The starting design was an 80-residue minibinder that lay along an exposed strand of its target, Gem-associated protein 6.

Target sequence: MNEWMKKSPLEWQDYVYKEVRVTASEKNEYKGWVLTTDPVSANIVLVNFLEDGTVAVTGVMGHAVQTVETLNEDNQEVREKLMHMFMPEESKAYNPEDLEKRKISLKSWLEKNHIPITEQGESQSTLCVAGVLTIEPPYGPEDCSSSNEIILSRVQDLIQGHLTTSQ

Starting binder: GVRIRIEESNGKVKIILQAPGRPGRQRRELARALFREIRELRESGDDSQKVRNIIAALKAFLKQLREVAPRQFRRAMRRQ

A model of the two together, with the target as the first chain:
Amino acid sequence: MNEWMKKSPLEWQDYVYKEVRVTASEKNEYKGWVLTTDPVSANIVLVNFLEDGTVAVTGVMGHAVQTVETLNEDNQEVREKLMHMFMPEESKAYNPEDLEKRKISLKSWLEKNHIPITEQGESQSTLCVAGVLTIEPPYGPEDCSSSNEIILSRVQDLIQGHLTTSQ
Amino acid sequence: GVRIRIEESNGKVKIILQAPGRPGRQRRELARALFREIRELRESGDDSQKVRNIIAALKAFLKQLREVAPRQFRRAMRRQ
């Protein structure tokens, strides 16, 4: 276990919004602003803002990290840029009527494929399969969450099939 | 669109995503790209340990992107 992975989740969290240089195995170096760290795996997500208006988002697996060096402390400008770019806008991108239509359509389709669905959560917006998988607005395959990989893969494939046939 | 580059060496994986800087949509667009890559690798039929490591890393990255939330940003600001 490398020195990075021996740290606590709070120590990993302290790097968020700082600019770092990550040295990974085989002398690979990655520079960027830390967007998040995973409290279980110690995985690091870095962001670079490129001059052409694009962003590079680098995921370095915690087991691949050798060193993390702080280059710059966090600052308000960077935090605001990250919030502006990575904050969810699903509620702004879809009005409530559109989200309701998407929910009803997906629920009907999954039921046709023998997947029993319940609605849960705030405003009944979360779709749930057998208490083990949830689907959040705007109800794409990337919006599924489950610890059961078999159910997750099947539901994601079914959602993808729905999106393909509905267009 | 989103460009994905994956580097794997001895079970250690790095994933680079490059996308247009689109306010408020970056997390979802990157997550969608990660999901498509996972699906393509599963459908390739390649069952090697290298591909299994890559799929595991892509899944972990997808989960991390979903967890980027307003409360994480709020907590970081409060540390000042």
């Amino acid at each position: 276990m490398n020195e990075w992975m021996k740290k606590s989740p709070l120590e990993w969290q302290d790097y968020v919004y700082k600019e770092v240089r990550v040295t990974a195995s085989e002398k690979n170096e990655y520079k960027g602003w830390v967007l998040t760290t995973d409290p279980v795996s110690a995985n690091i997500v870095l962001v670079n803002f490129l001059e052409d208006g694009t962003v590079a988002v680098t995921g370095v697996m915690g087991h691949a990290v050798q060193t993390v060096e702080t280059l710059n402390e966090d600052n308000q400008e960077v935090r605001e840029k990250l919030m502006h770019m990575f904050m969810p806008e699903e509620s702004k991108a879809y009005n409530p009527e559109d989200l309701e239509k998407r929910k009803i359509s997906l629920k009907s389709w999954l039921e046709k494929n023998h997947i029993p669905i319940t609605e849960q959560g705030e405003s009944q917006s979360t779709l749930c399969v057998a208490g083990v998988l949830t689907i959040e607005p705007p109800y794409g395959p990337e919006d599924c969450s489950s610890s059961n990989e078999i159910i997750l893969s099947r539901v994601q494939d079914l959602i993808q099939g729905h999106l393909t046939t509905s267009q | 669109g989103v460009r994905i580059r994956i580097e794997e060496s001895n079970g250690k994986v790095k994933i680079i995503l490059q996308a247009p800087g689109r306010p408020g949509r970056q997390r979802r667009e990157l997550a969608r790209a990660l999901f498509r890559e996972i699906r393509e690798l599963r459908e390739s039929g390649d069952d090697s340990q290298k591909v299994r490591n890559i799929i595991a890393a892509l899944k972990a990255f997808l989960k991390q992107l979903r967890e980027v939330a307003p409360r994480q940003f709020r907590r970081a600001m409060r540390r000042q």

The binder's second strand paired backbone to backbone with target Val55, Val57 and Gly59. Its two helices covered hydrophobic target residues, including Val45 and Phe86, and formed salt bridges with target Glu142, Asp143 and Glu149.

Every structure and binding outcome here came from computation, not measurement. Each variant was made from, and compared with, the best design so far, called the current lead.

## Leu17 to Gln

With Leu17 changed to Gln, predicted binding diminished. Leu17, in the second strand, had shared a backbone hydrogen bond with target Val57, and the variant could not be placed reliably. Glutamine can make the same backbone bond, so the hydrophobic side chain may have helped hold the strand in position.

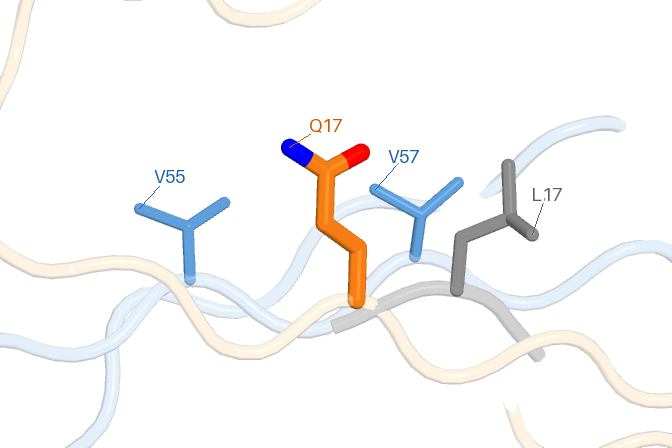
Leu17 (gray) to Gln (orange), with target Val55 and Val57 in blue. Here and below, any dashes link polar atoms that lie close in one sampled model; the discussion ignores those that don't recur across predictions.

## Gly24 to Phe

The Gly24 to Phe variant was predicted to bind far more weakly than the current lead. This loop glycine had hydrogen-bonded to the backbone of target His84. With phenylalanine, no dependable binding arrangement emerged, suggesting that the loop could not accommodate a ring.

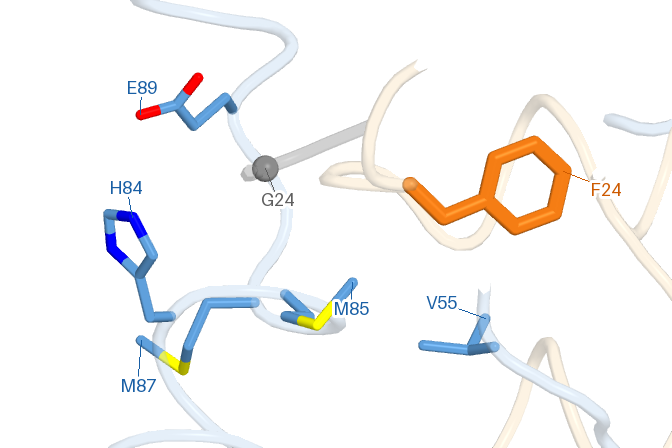
Gly24 to Phe, laid onto the earlier pose, with target His84, Met85 and Met87.

## Pro70 to Arg

As a result of Pro70 to Arg, computed affinity increased greatly. Pro70, in the second helix, had rested against target Met87 and Pro88, whereas arginine found no lasting partner. The binder shifted, losing backbone bonds to target Val57 and Gly59 and gaining one to target Val55. Proline lacks the amide hydrogen that helices use, so removing it may have let the helix settle. This variant became the current lead.

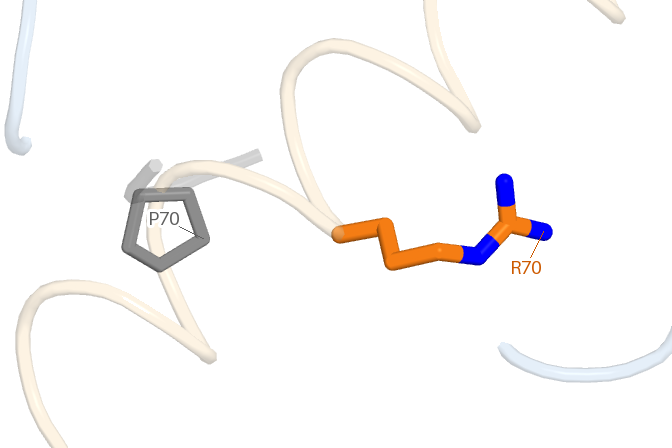
Pro70 to Arg, with the old binder laid onto the new pose and no target residue near enough to draw.

## Arg27 to Met

Changing Arg27 to Met preserved predicted binding. In the first helix, arginine had bonded to the backbone of target Glu142 and formed a salt bridge with target Asp143. Methionine kept contact with target Phe86 and added target Val57 and Met85, apparently an even trade of polar for hydrophobic contacts. The edit was not kept.

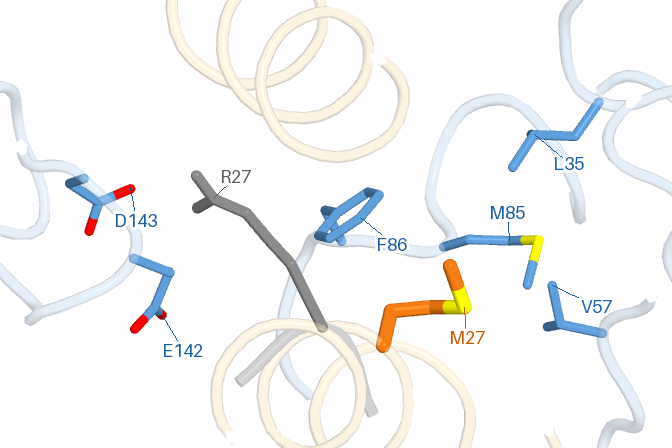
Arg27 to Met, with target Val57, Met85, Phe86, Glu142 and Asp143.

## Ala60 to Phe

The Ala60 to Phe variant was modelled as a far weaker binder. Ala60, in the second helix, had only grazed target Asn43, yet the variant had no convincing pose. A position with little contact may still lack room for bulk.

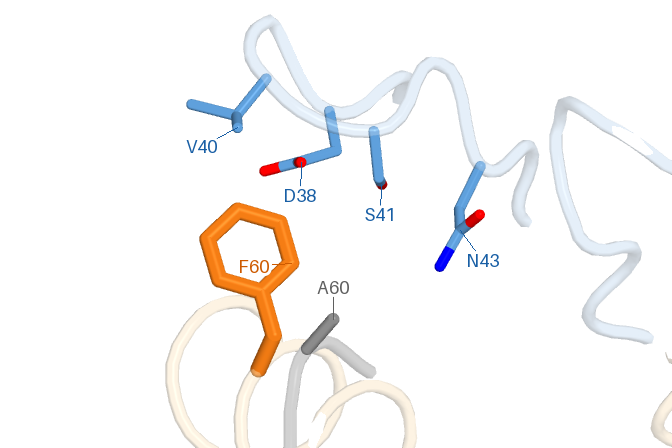
Ala60 to Phe, laid onto the earlier pose, with target Asp38, Val40, Ser41 and Asn43.

## Gly24 to Leu

After Gly24 to Leu, expected affinity fell sharply. Glycine now only brushed target Met85, Met87 and Pro88, but leucine left the binder's placement uncertain, as phenylalanine had. Size seemed the likely common cause.

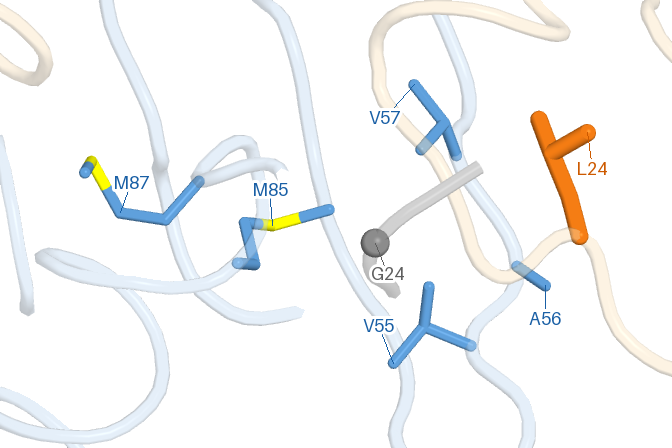
Gly24 to Leu, laid onto the earlier pose, with target Val55, Met85 and Met87.

## Phe73 to Ser

With Phe73 changed to Ser, computed binding diminished. The ring had reached from the second helix to target Leu99, Pro137 and Pro138. Serine made no persistent contact, probably being too short and polar for this hydrophobic patch.

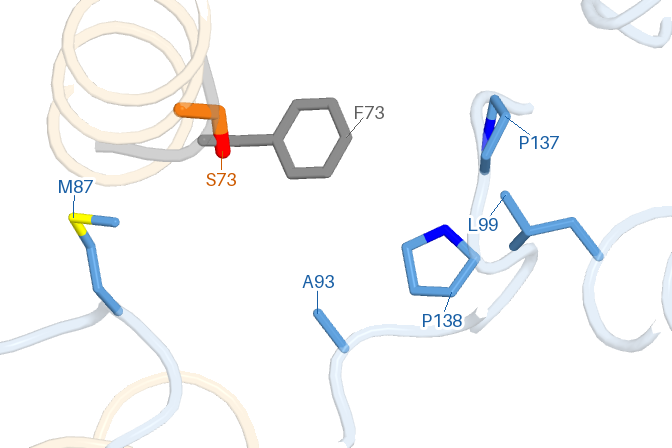
Phe73 to Ser, with target Leu99, Pro137 and Pro138.

## Leu30 to Val

The Leu30 to Val variant was predicted to match the current lead, which stayed. Shortening this first-helix side chain removed its contact with target Val57, while binder Gln64 gained one with target Val45. The lost packing was presumably minor or compensated.

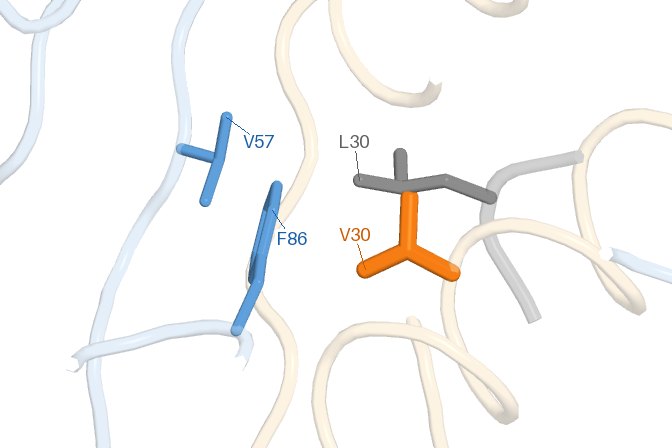
Leu30 to Val, with target Val57 and Phe86.

## Gly21 to Phe

As a result of Gly21 to Phe, predicted affinity rose greatly. Glycine, in the loop after the second strand, had bonded to the backbone of target Val55. Phenylalanine bonded to the backbone of target Gly53 and nestled against target Phe49, Val55 and Lys81, while binder Val13 paired with target Met61. Both the added packing and the longer pairing may have helped. The edit was carried forward.

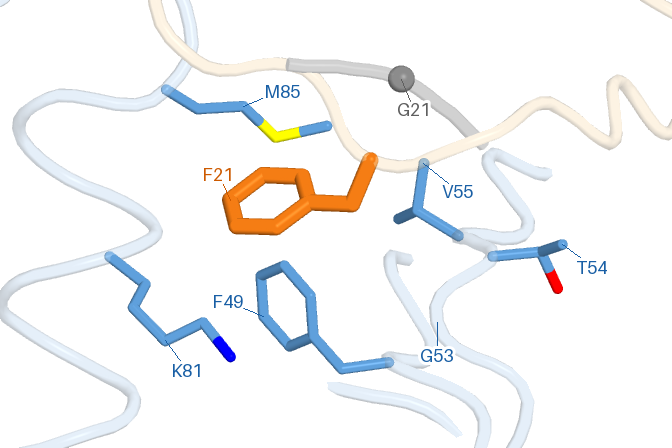
Gly21 to Phe, with the old binder laid onto the new pose, beside target Phe49, Val55 and Lys81.

## Phe61 to Leu

Changing Phe61 to Leu preserved modelled binding. The second-helix ring had spanned target Val45, Val57, Thr58 and Gly59, of which leucine retained only Val45. A smaller hydrophobic residue seemed sufficient, though the current lead kept phenylalanine.

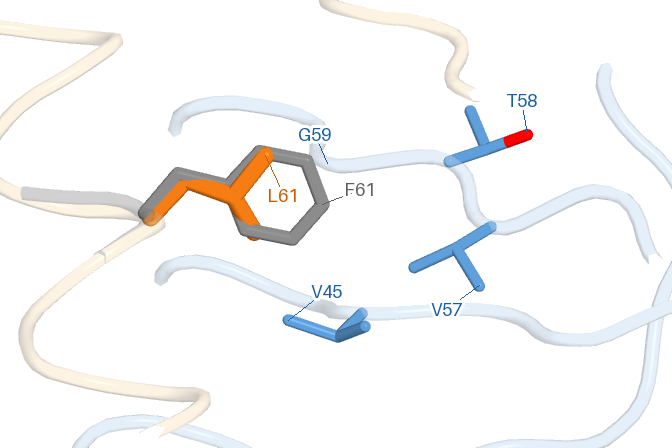
Phe61 to Leu, with target Val45, Val57, Thr58 and Gly59.

## Arg27 to Tyr

The Arg27 to Tyr variant was a stronger predicted binder and became the current lead. Like arginine, tyrosine lay against target Phe86 and Glu142, but it exchanged the salt bridge with target Asp143 for a hydrogen bond to the backbone of target Glu142. Binder Arg32 also gained a salt bridge with that glutamate. Combining a ring with a hydrogen-bond donor may explain why tyrosine helped where methionine had not.

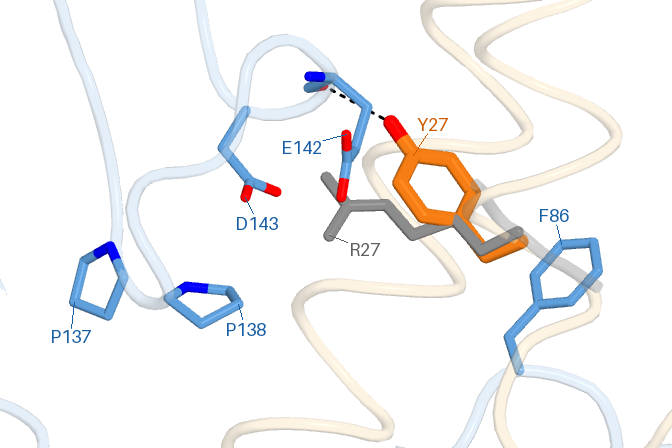
Arg27 to Tyr, with target Phe86, Glu142 and Asp143.

## Gln18 to Glu

After Gln18 to Glu, computed affinity held. This second-strand residue lost its hydrogen bond to target Thr54 and leaned on target Ala56 instead, suggesting that the bond was replaceable. The edit was not adopted.

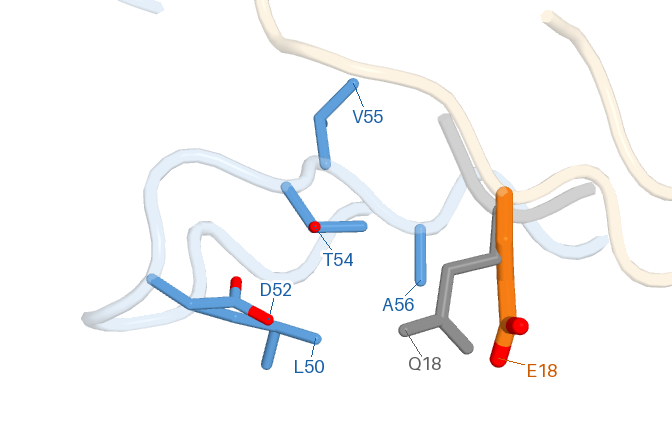
Gln18 to Glu, with target Thr54 and Ala56.

## Phe35 to Arg

With Phe35 changed to Arg, predicted binding weakened. The first-helix ring had pressed against target Glu142, Leu152 and Gln156, which arginine merely skimmed. Despite the nearby negative charge, this site appeared to favor packing.

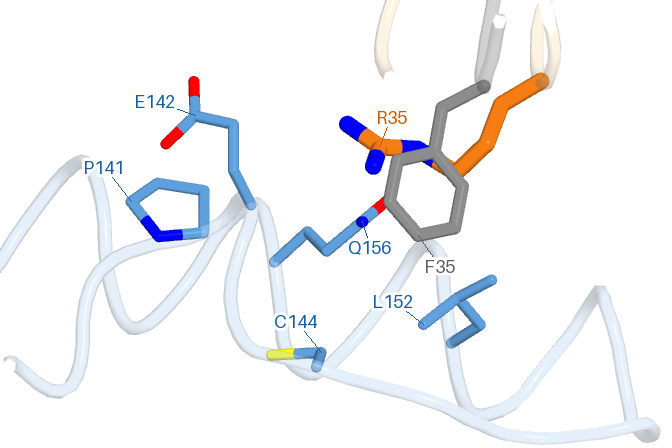
Phe35 to Arg, with target Glu142, Leu152 and Gln156.

## Leu17 to Arg

The Leu17 to Arg variant was computed to be a far weaker binder. The backbone bond to target Val57 disappeared, and neighboring binder residues lost contacts with target Thr54 and Thr58. As with glutamine, a polar side chain probably unsettled the strand.

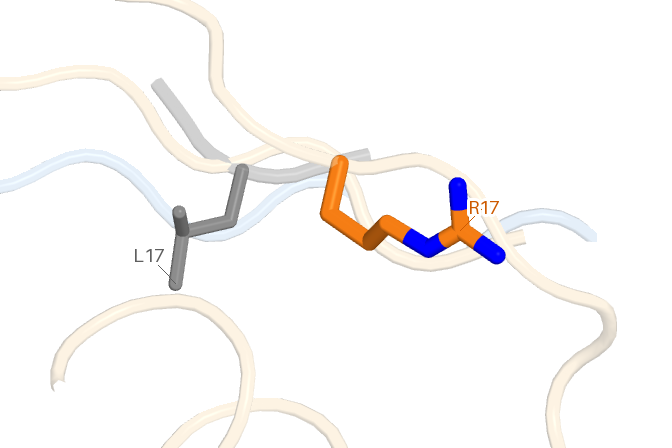
Leu17 to Arg, with the old binder laid onto the new pose and no target residue near enough to draw.

## Gly24 to Ala

Following Gly24 to Ala, expected affinity held, and the current lead stayed. Glycine had by now formed a backbone bond with target Glu89, while alanine only lightly touched target Pro88. A methyl group seemed to fit where, in earlier leads, larger groups had not.

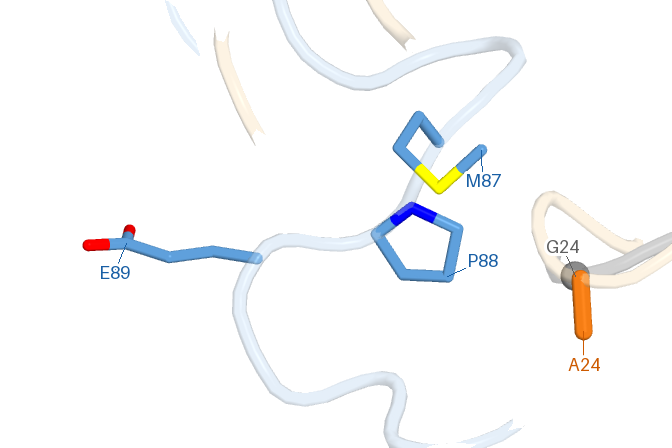
Gly24 to Ala, with target Met87, Pro88 and Glu89.

## Gln18 to Arg

Changing Gln18 to Arg preserved predicted binding. Contact with target Leu50 replaced the hydrogen bond to target Thr54. With either charge tolerated, this position looked permissive, and glutamine remained.

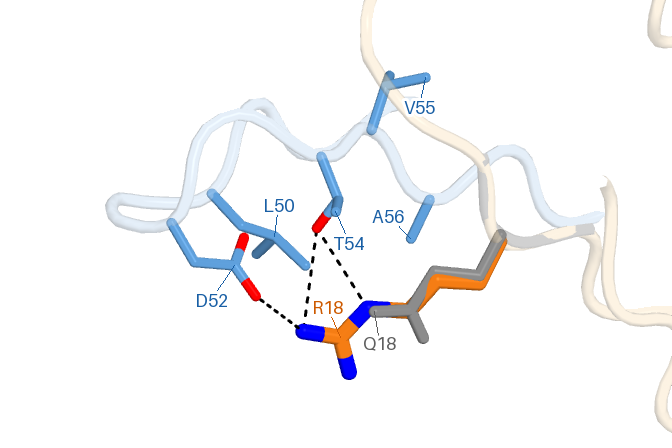
Gln18 to Arg, with target Leu50, Asp52 and Thr54.

## Phe21 to Glu

The Phe21 to Glu variant was modelled as an equivalent binder and was not kept. Glutamate gave up the ring's packing, retained the backbone bond to target Gly53 and formed a salt bridge with target Lys81. Perhaps charge pairing compensated, or the earlier gain owed more to replacing flexible glycine than to the ring itself.

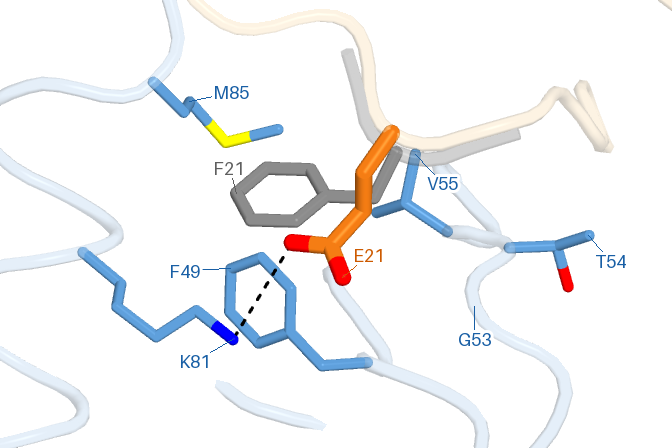
Phe21 to Glu, with target Phe49, Gly53 and Lys81.

## Ser9 to Arg

After Ser9 to Arg, computed affinity held, leaving the current lead unchanged. Both side chains scarcely reached target Glu26 from the first strand, and the added positive charge produced no salt bridge there.

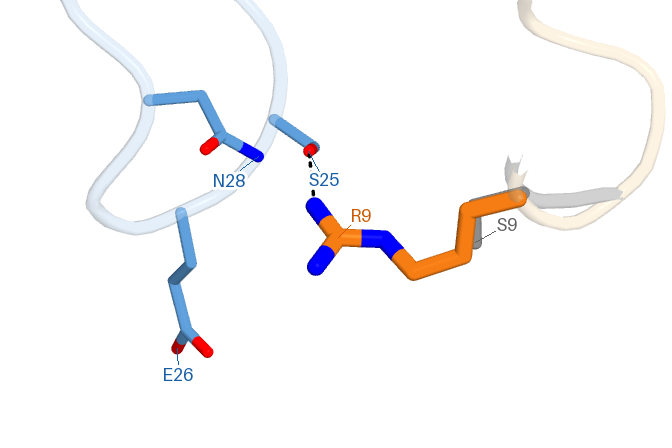
Ser9 to Arg, with target Ser25, Glu26 and Asn28.

## What the predictions favor

The best design combined Pro70 to Arg, Gly21 to Phe and Arg27 to Tyr, and was predicted to bind far more strongly than the start. In its confidently modelled interface, binder Arg70 had acquired a salt bridge with target Glu136.

Final binder: GVRIRIEESNGKVKIILQAPFRPGRQYRELARALFREIRELRESGDDSQKVRNIIAALKAFLKQLREVARRQFRRAMRRQ

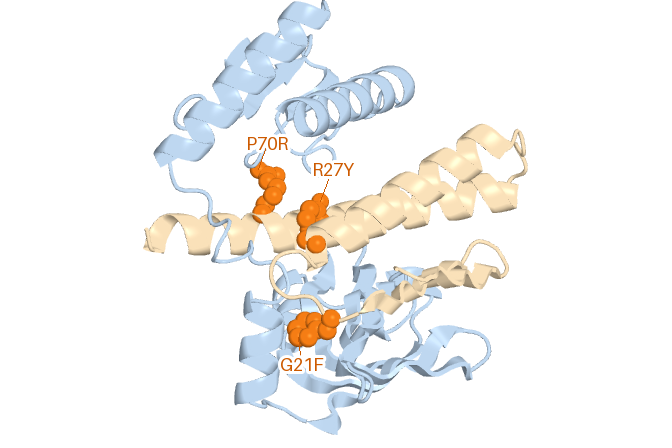
The final complex, with the target pale blue, the binder pale orange and the changed side chains as orange spheres.

Against this target, the predictions favor a binder strand paired with target Val55, Val57 and Gly59, supported by hydrophobic leucine at binder position 17. At binder position 21, they prefer phenylalanine or glutamate, both of which reach target Lys81, to glycine. On the binder's helices, they favor aromatic residues: Tyr27 against target Phe86 and Glu142, Phe35 against target Leu152, and Phe73 against target Leu99, Pro137 and Pro138. They also prefer arginine to proline at binder position 70.

Binder positions 9, 18, 30 and 61 tolerated the replacements tried. The predictions argue against polar residues at 17, bulk at 24 or 60, and trading the rings at 35 and 73 for charged or small polar side chains, respectively.